# Nanobody design against a Knr4/Smi1-like domain-containing protein

The target is a Knr4/Smi1-like domain-containing protein, or possibly a single domain of it. The binder is a 122-residue nanobody.

Target sequence: MKLAEFIAGIDVGAEQPTEAALTAFETSIGCRLPDDYRRFLLACAGGYHQGGADFNWPHGDWAGSVQEVLGLRTDECSLVQTRQTPQWPTVDELLWIMSDHGGNPICMTIDKAHFGEIWFMDHEMAEYEKPWTLAQAMSDQWGYVLPLAPTFSDFIAGLYEEAAAA

Starting nanobody: QVQLQESGGGLVQAGGSLRLSCAASGNISNIKFIGWYRQAPGKERELVAGIRYGVHTKYADSVKGRFTISRDNAKNTVYLQMNSLKPEDTAVYYCAVLQRLSPRSSEYYYYWGQGTQVTVSS

Numbering is sequential along each chain and follows no antibody scheme. All structures and binding effects here are computed, and none has been tested experimentally.

The target site mixes hydrophobic residues (W57, W62, M125, W142, L146), acidic residues (D54, D61, D122) and exposed backbone. In the starting model, the nanobody's CDR1 hydrogen-bonds to the backbone of target D61, CDR2 lies against the hydrophobic residues, and CDR3 reaches target D54 and A63 to S65. Each mutant is made from, and compared with, the baseline, meaning the best design so far.

## 1. Y53D, G54S and Y108F

In CDR2, binder Y53 rests against target W57, W62, D122 and L146, with hydrogen bonds to D122 and, through its backbone, to W57. Binder G54 grazes target H59 and G60, and Y108 in CDR3 hydrogen-bonds to target W62. Under these replacements, predicted affinity drops sharply.

The new D53 only brushes target W57 and H59, S54 has no stable partner, and F108 loses the bond to target W62. Removing the ring at position 53 is a plausible cause, but the three effects cannot be separated.

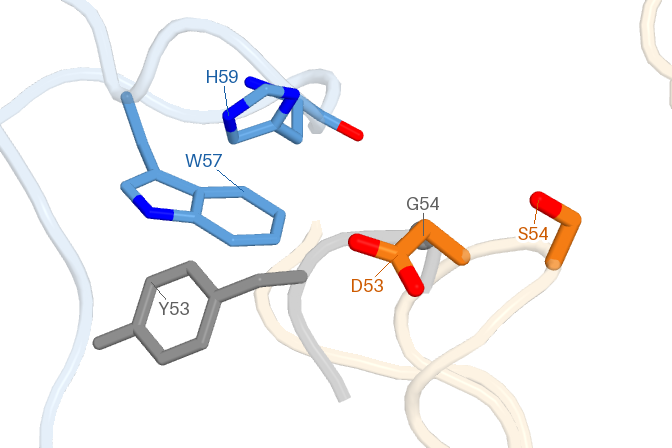
Y53D and G54S near target W57 and H59, with the old binder laid onto the new pose, old side chains in gray, new ones in orange and target residues in blue. The close-ups each come from a single predicted structure, whose polar contacts are dashed; only those that persist from model to model count as bonds in the text.

## 2. H56L

H56 in CDR2 lies against target W142 and G143. Swapped into the baseline, H56L impairs predicted binding.

The leucine contacts target W57 instead. Binder N30 and I31 lose their backbone hydrogen bonds to target D61, as does binder Y53 to target W57. Other bonds form, but the shifted arrangement seems to fit less well.

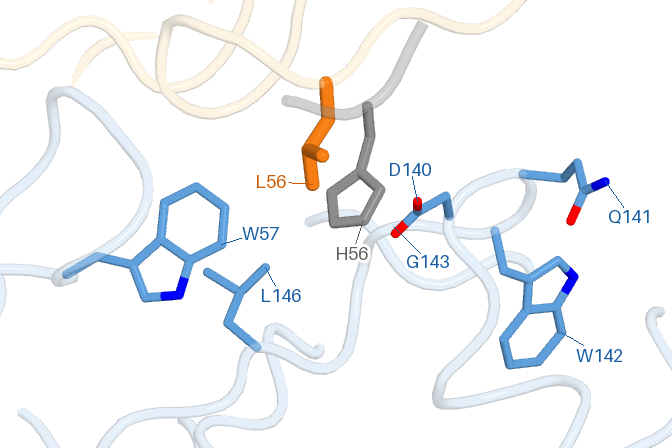
H56L with target W57, W142, G143 and L146.

## 3. Y53R

Binder Y53 sits among target W57, W62 and L146 and bonds to target D122. With Y53R in place, the binder is predicted to fall far short of the baseline.

No reliable pose emerges. Arginine could in principle pair with an aspartate, but it probably cannot fill this largely hydrophobic space as the ring does.

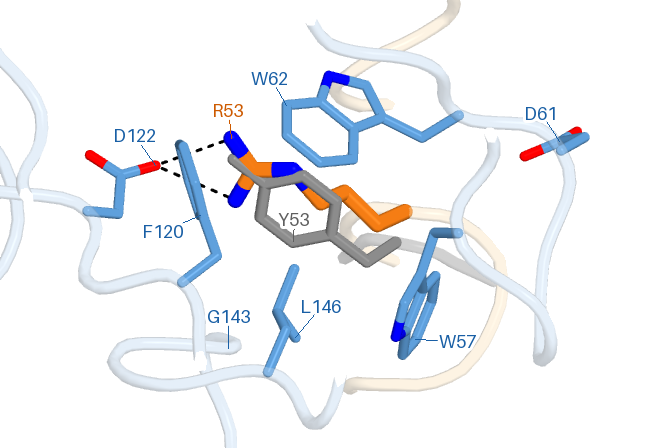
Y53R with target W57, W62, F120, D122 and L146.

## 4. T57D

T57 in CDR2 makes only glancing contact with target Q141. Swapping in T57D is expected to leave a much weaker binder.

The aspartate still only grazes target Q141, while the backbone bonds to target D61 and W57 disappear. The local contact does not explain the loss, though added negative charge may be unwelcome at so acidic a site.

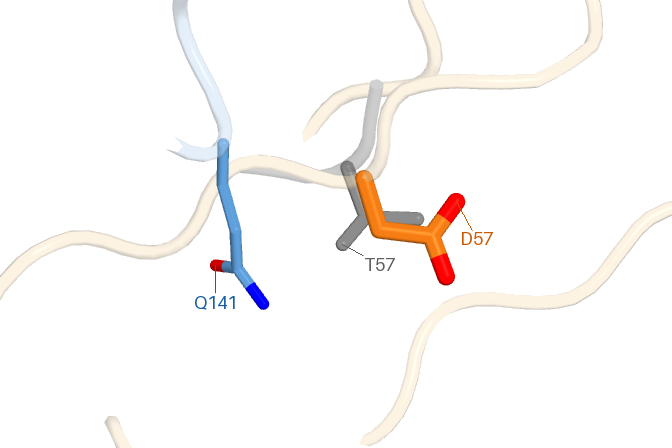
T57D beside target Q141.

## 5. F33L, G54W and P103M

F33 in CDR1 leans on target W142, and binder G54 skims target H59 and G60. P103 in CDR3 covers target D54, A63 and G64, and its backbone bonds to target S65. The predicted call for this mutant is greatly weakened binding.

Binder L33 has no lasting contact, and W54 hardly reaches target D61. Binder M103 adds contact with target E162 but loses the S65 bond. The backbone bonds to target D61 and W57 also go. Altered loop shapes may be responsible, but no single replacement can be blamed.

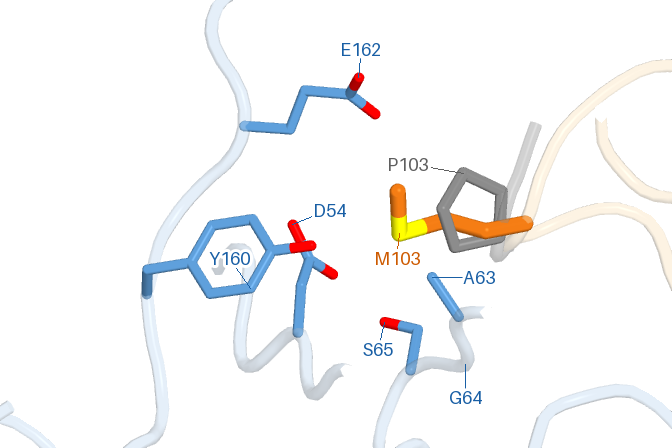
P103M with target D54, A63, G64, S65 and E162.

## 6. Y53H, V55M and T57S

All three lie in CDR2, where Y53 nestles against target W57 and W62, V55 meets target H59, and T57 brushes target Q141. When they are replaced together, the computed outcome is a steep decline in binding.

The model cannot place this mutant with confidence. Histidine may be too small and polar to stand in for tyrosine, although the other replacements could contribute.

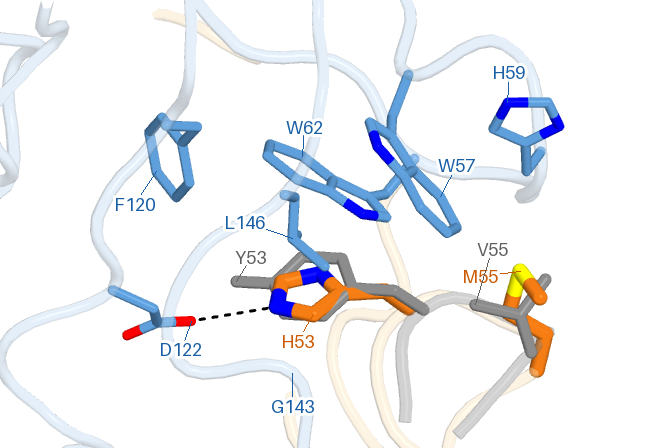
Y53H and V55M with target W57, H59, W62 and D122.

## 7. R104M

R104 in CDR3 forms a salt bridge with target D54 and rests on target H101. Under R104M, modeled affinity goes down steeply.

Methionine keeps the contact with target H101 but cannot form the salt bridge, and the backbone bonds to target D61 and W57 are lost. This suggests that a long side chain is not enough here without the charge.

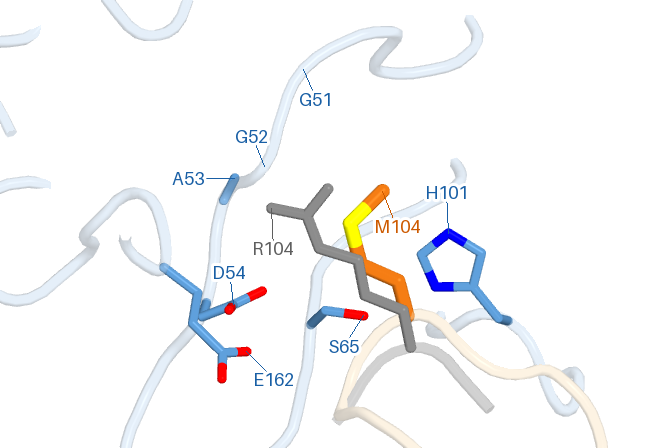
R104M with target G52, D54, H101 and E162.

## 8. Y53F

This replacement removes only the hydroxyl through which binder Y53 bonds to target D122. Introduced into the baseline, it impairs modeled binding.

Phenylalanine preserves the ring's packing and the backbone bond to target W57, losing just the hydrogen bond to target D122. The hydroxyl therefore appears to matter, and the milder penalty compared with Y53R suggests that the ring does too.

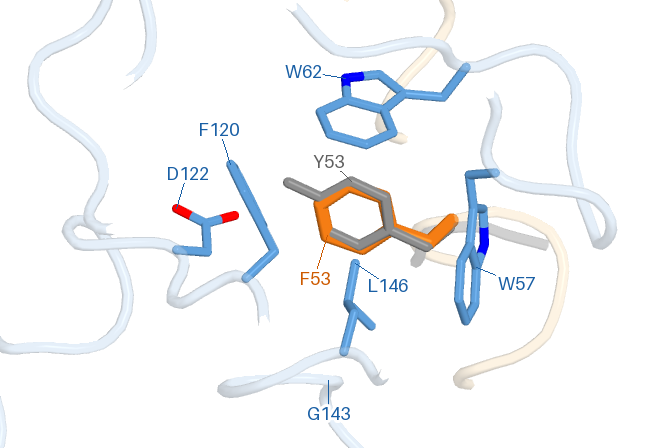
Y53F with target W57, W62, D122 and L146.

## 9. R52W, G54H and K58Y

In CDR2, R52 lies against target M125 and W142 and bonds to the latter's backbone. Binder G54 grazes target H59 and G60, and binder K58 rests on target W142. With these replacements in place, the binder is predicted to underperform the baseline by a wide margin.

Binder W52 meets target M125 and Y128, H54 meets target G60, and Y58 only skims target W142. Binder I31 loses its bond to target D61, and Y53 its packing against target W57. The combination may displace CDR2, which says little about each replacement alone.

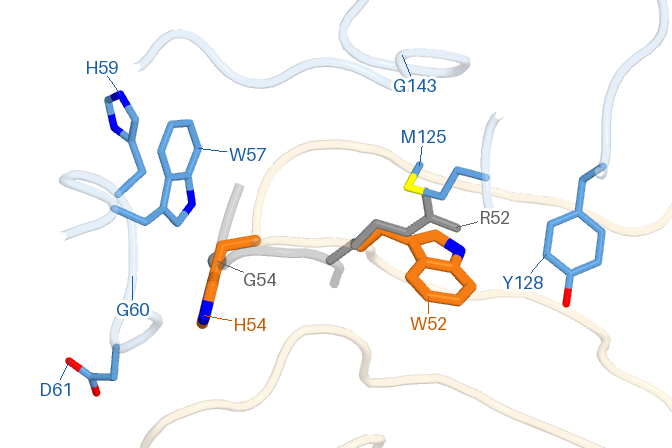
R52W and G54H with target H59, G60, M125 and Y128.

## 10. R104N

Binder R104 pairs with target D54 and touches target H101. Swapping in R104N is expected to weaken binding greatly.

No dependable pose is found. Asparagine is neutral and short, so the result fits the idea that this position needs to reach target D54 with a positive charge.

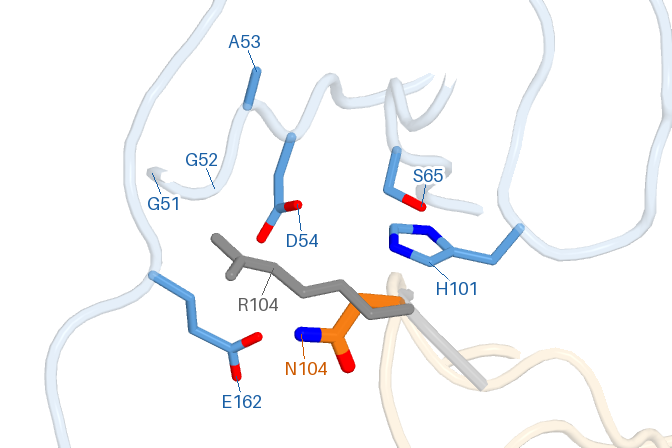
R104N with target G52, D54, H101 and E162.

## 11. Y53L

Binder Y53 offers a ring to target W57, W62 and L146 and a hydroxyl to target D122. For Y53L, the computed call is far weaker binding than the baseline.

The pose is too uncertain to assign contacts. Leucine lacks both the flat ring and the hydroxyl, so hydrophobicity alone seems insufficient.

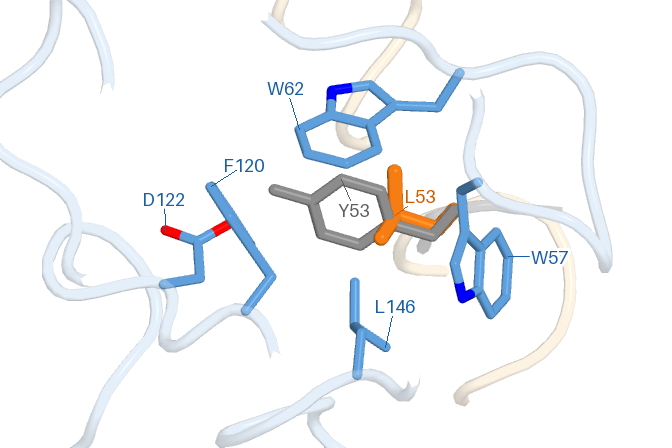
Y53L with target W57, W62, F120, D122 and L146.

## 12. F33W

F33 in CDR1 contacts target W142. When it becomes tryptophan, the predicted outcome is essentially no change in binding.

The larger ring lies against target M125 instead, apparently trading one hydrophobic contact for a comparable one. The replacement is not carried forward.

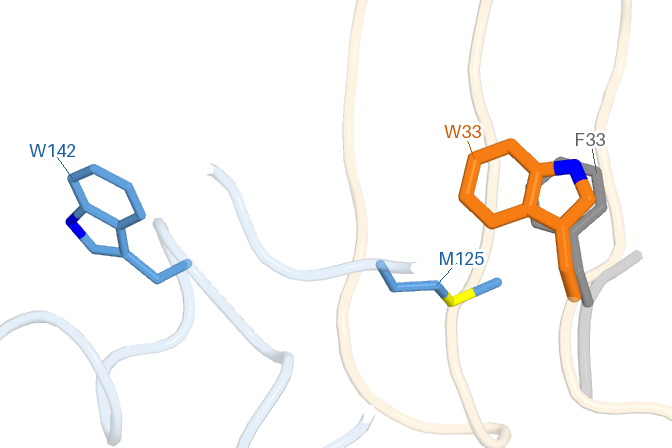
F33W with target M125 and W142.

## 13. K32W

K32 in CDR1 forms a salt bridge with target D122 and lies along target M125. Under K32W, predicted affinity falls a long way.

The model yields no trustworthy pose. Tryptophan removes a positive charge beside an acidic patch and adds bulk, and either could account for the loss.

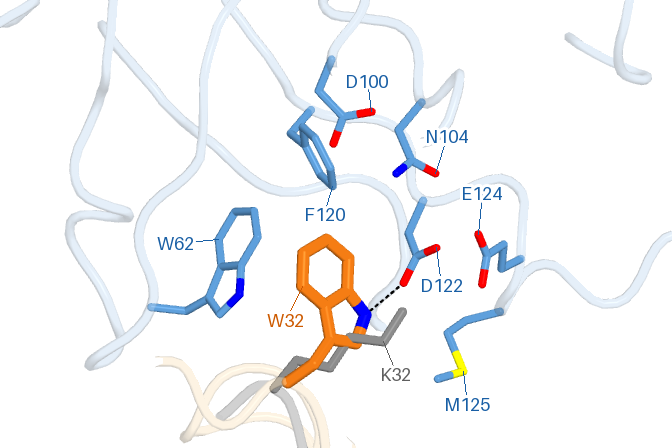
K32W with target W62, D100, D122, E124 and M125.

## 14. K58R

K58 in CDR2 rests against target W142. Swapped into the baseline, which is still the starting design, K58R boosts predicted binding.

The arginine forms a salt bridge with target E127. It keeps lysine's charge, and its longer reach and broader charged group probably make the pairing possible. This mutant becomes the baseline.

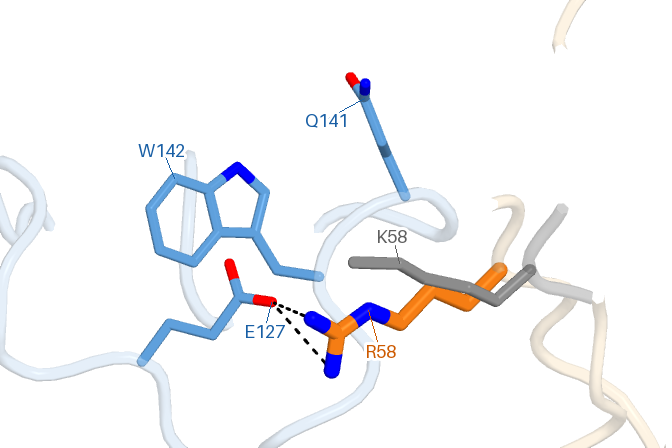
K58R with target E127, Q141 and W142.

## 15. L98R

L98 in CDR3 has no consistent contact with the target. With L98R in place, the binder is predicted to perform far below the K58R baseline.

The arginine lies against target M125 without forming a salt bridge, and the backbone bonds to target D61 and W57 are lost. In this background, an unpaired charge may disturb how the loops sit.

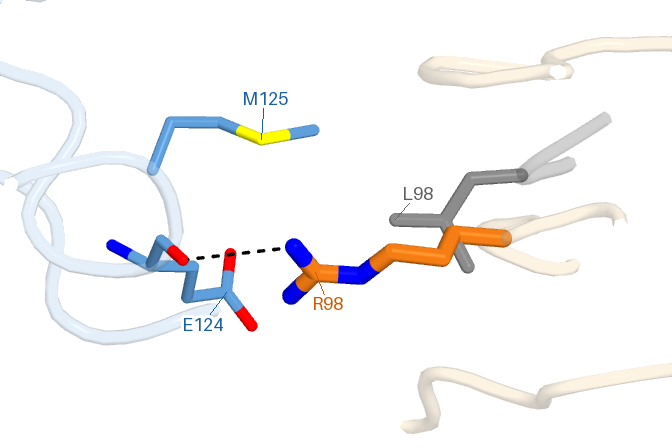
L98R with target E124 and M125.

## 16. Y53R on the K58R baseline

Binder Y53 retains its original contacts here and also touches target M125. Swapping in Y53R is again expected to give a much weaker binder.

As in mutant 3, the pose is unresolved. K58R apparently does not relieve the dependence on this tyrosine.

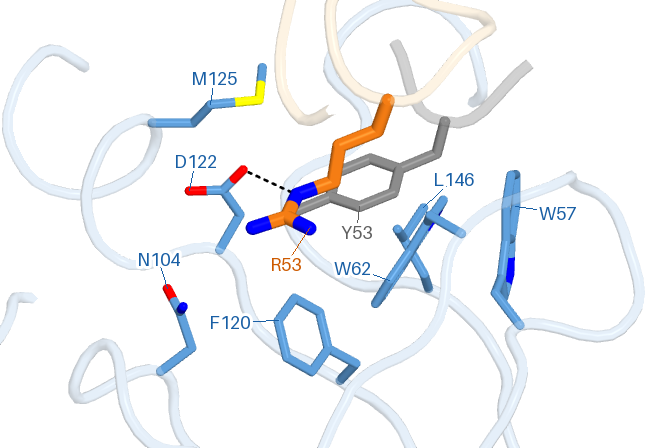
Y53R with target W57, W62, D122, M125 and L146.

## 17. R52W

In the baseline, binder R52 contacts target M125 and hydrogen-bonds to the backbone of target W142. For R52W, the predicted call is improved binding.

Tryptophan keeps the contact with target M125 and gives up the hydrogen bond. Binder V55 gains contact with target W57, while binder K32 leaves target M125. A broad ring may suit the methionine better. In mutant 9 the same replacement comes with G54H and K58Y, so its value seems to depend on its neighbors. R52W joins K58R in the baseline.

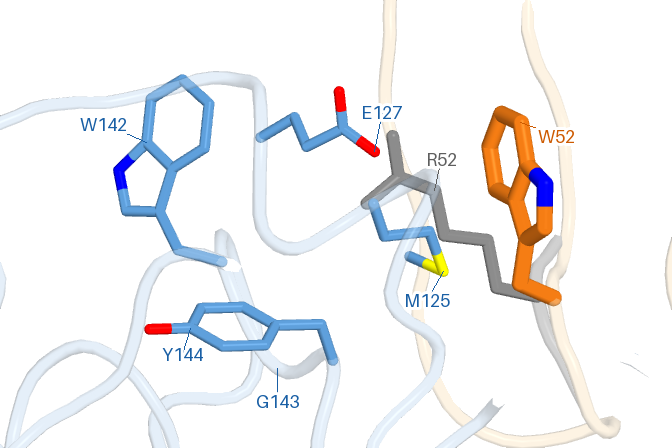
R52W with target M125, E127, W142 and G143.

## 18. I28R, H56I and L98R

I28 in CDR1 grazes target D61. H56 in CDR2 touches target G143 and bonds to its backbone, and L98 in CDR3 has no steady partner. With all three replaced, the computed outcome is an improvement in binding.

Binder R28 still only brushes target D61. Binder I56 fits against target M125, G143 and L146, and binder R58 gains a bond to the backbone of target G143, though binder R100 leaves target W62. Binder R98 now forms a salt bridge with target E124, which it lacks in mutant 15. The hydrophobic fit and the paired charge may both help, but neither is isolated. All three replacements are kept.

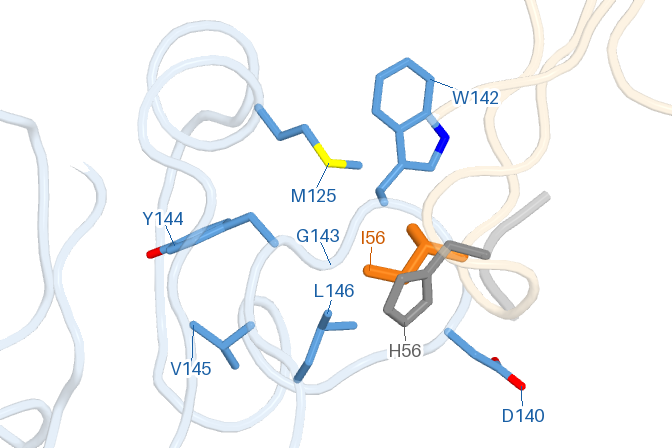
H56I with target M125, W142, G143 and L146.

## The resulting design

Mutant 18 is the best design overall. It carries I28R, R52W, H56I, K58R and L98R, has a confidently modeled interface, and is predicted to bind far better than the start.

Final sequence: QVQLQESGGGLVQAGGSLRLSCAASGNRSNIKFIGWYRQAPGKERELVAGIWYGVITRYADSVKGRFTISRDNAKNTVYLQMNSLKPEDTAVYYCAVRQRLSPRSSEYYYYWGQGTQVTVSS

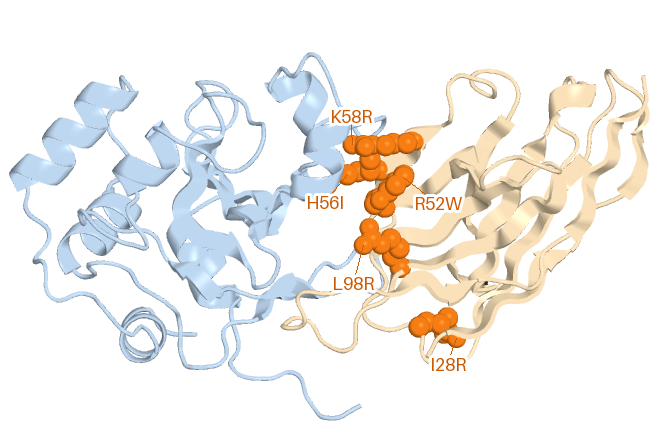
The whole final complex, with the target in pale blue, the binder in pale orange and side chains that differ from the start as orange spheres.

## What this target wants from a binder

The predictions favor tyrosine at binder position 53, with its ring among target W57, W62, F120 and L146 and its hydroxyl on target D122. Even phenylalanine falls short.

They also favor positive side chains with acidic partners. In the final model, binder K32 pairs with target D122 and E124, binder R104 with target D54, and binder R98 with target E124. Arginine is preferred to lysine at binder position 58, although its partners vary: it ends up bonding to the backbone of target M125, W142 and G143 rather than pairing with E127.

Near target M125, the favored design has tryptophan at binder position 52 and isoleucine at 56, the latter supported only in combination. Position 33 accepts phenylalanine or tryptophan.

The predictions argue against removing the charges of binder K32 or R104, placing aspartate at binder position 57, or treating leucine as a safe choice at 56. Arginine at 98 looks risky unless it finds an acidic partner. They also favor preserving the backbone bonds from binder N30 and I31 to target D61 and from binder Y53 to target W57, which are lost in many of the mutants predicted to bind more weakly.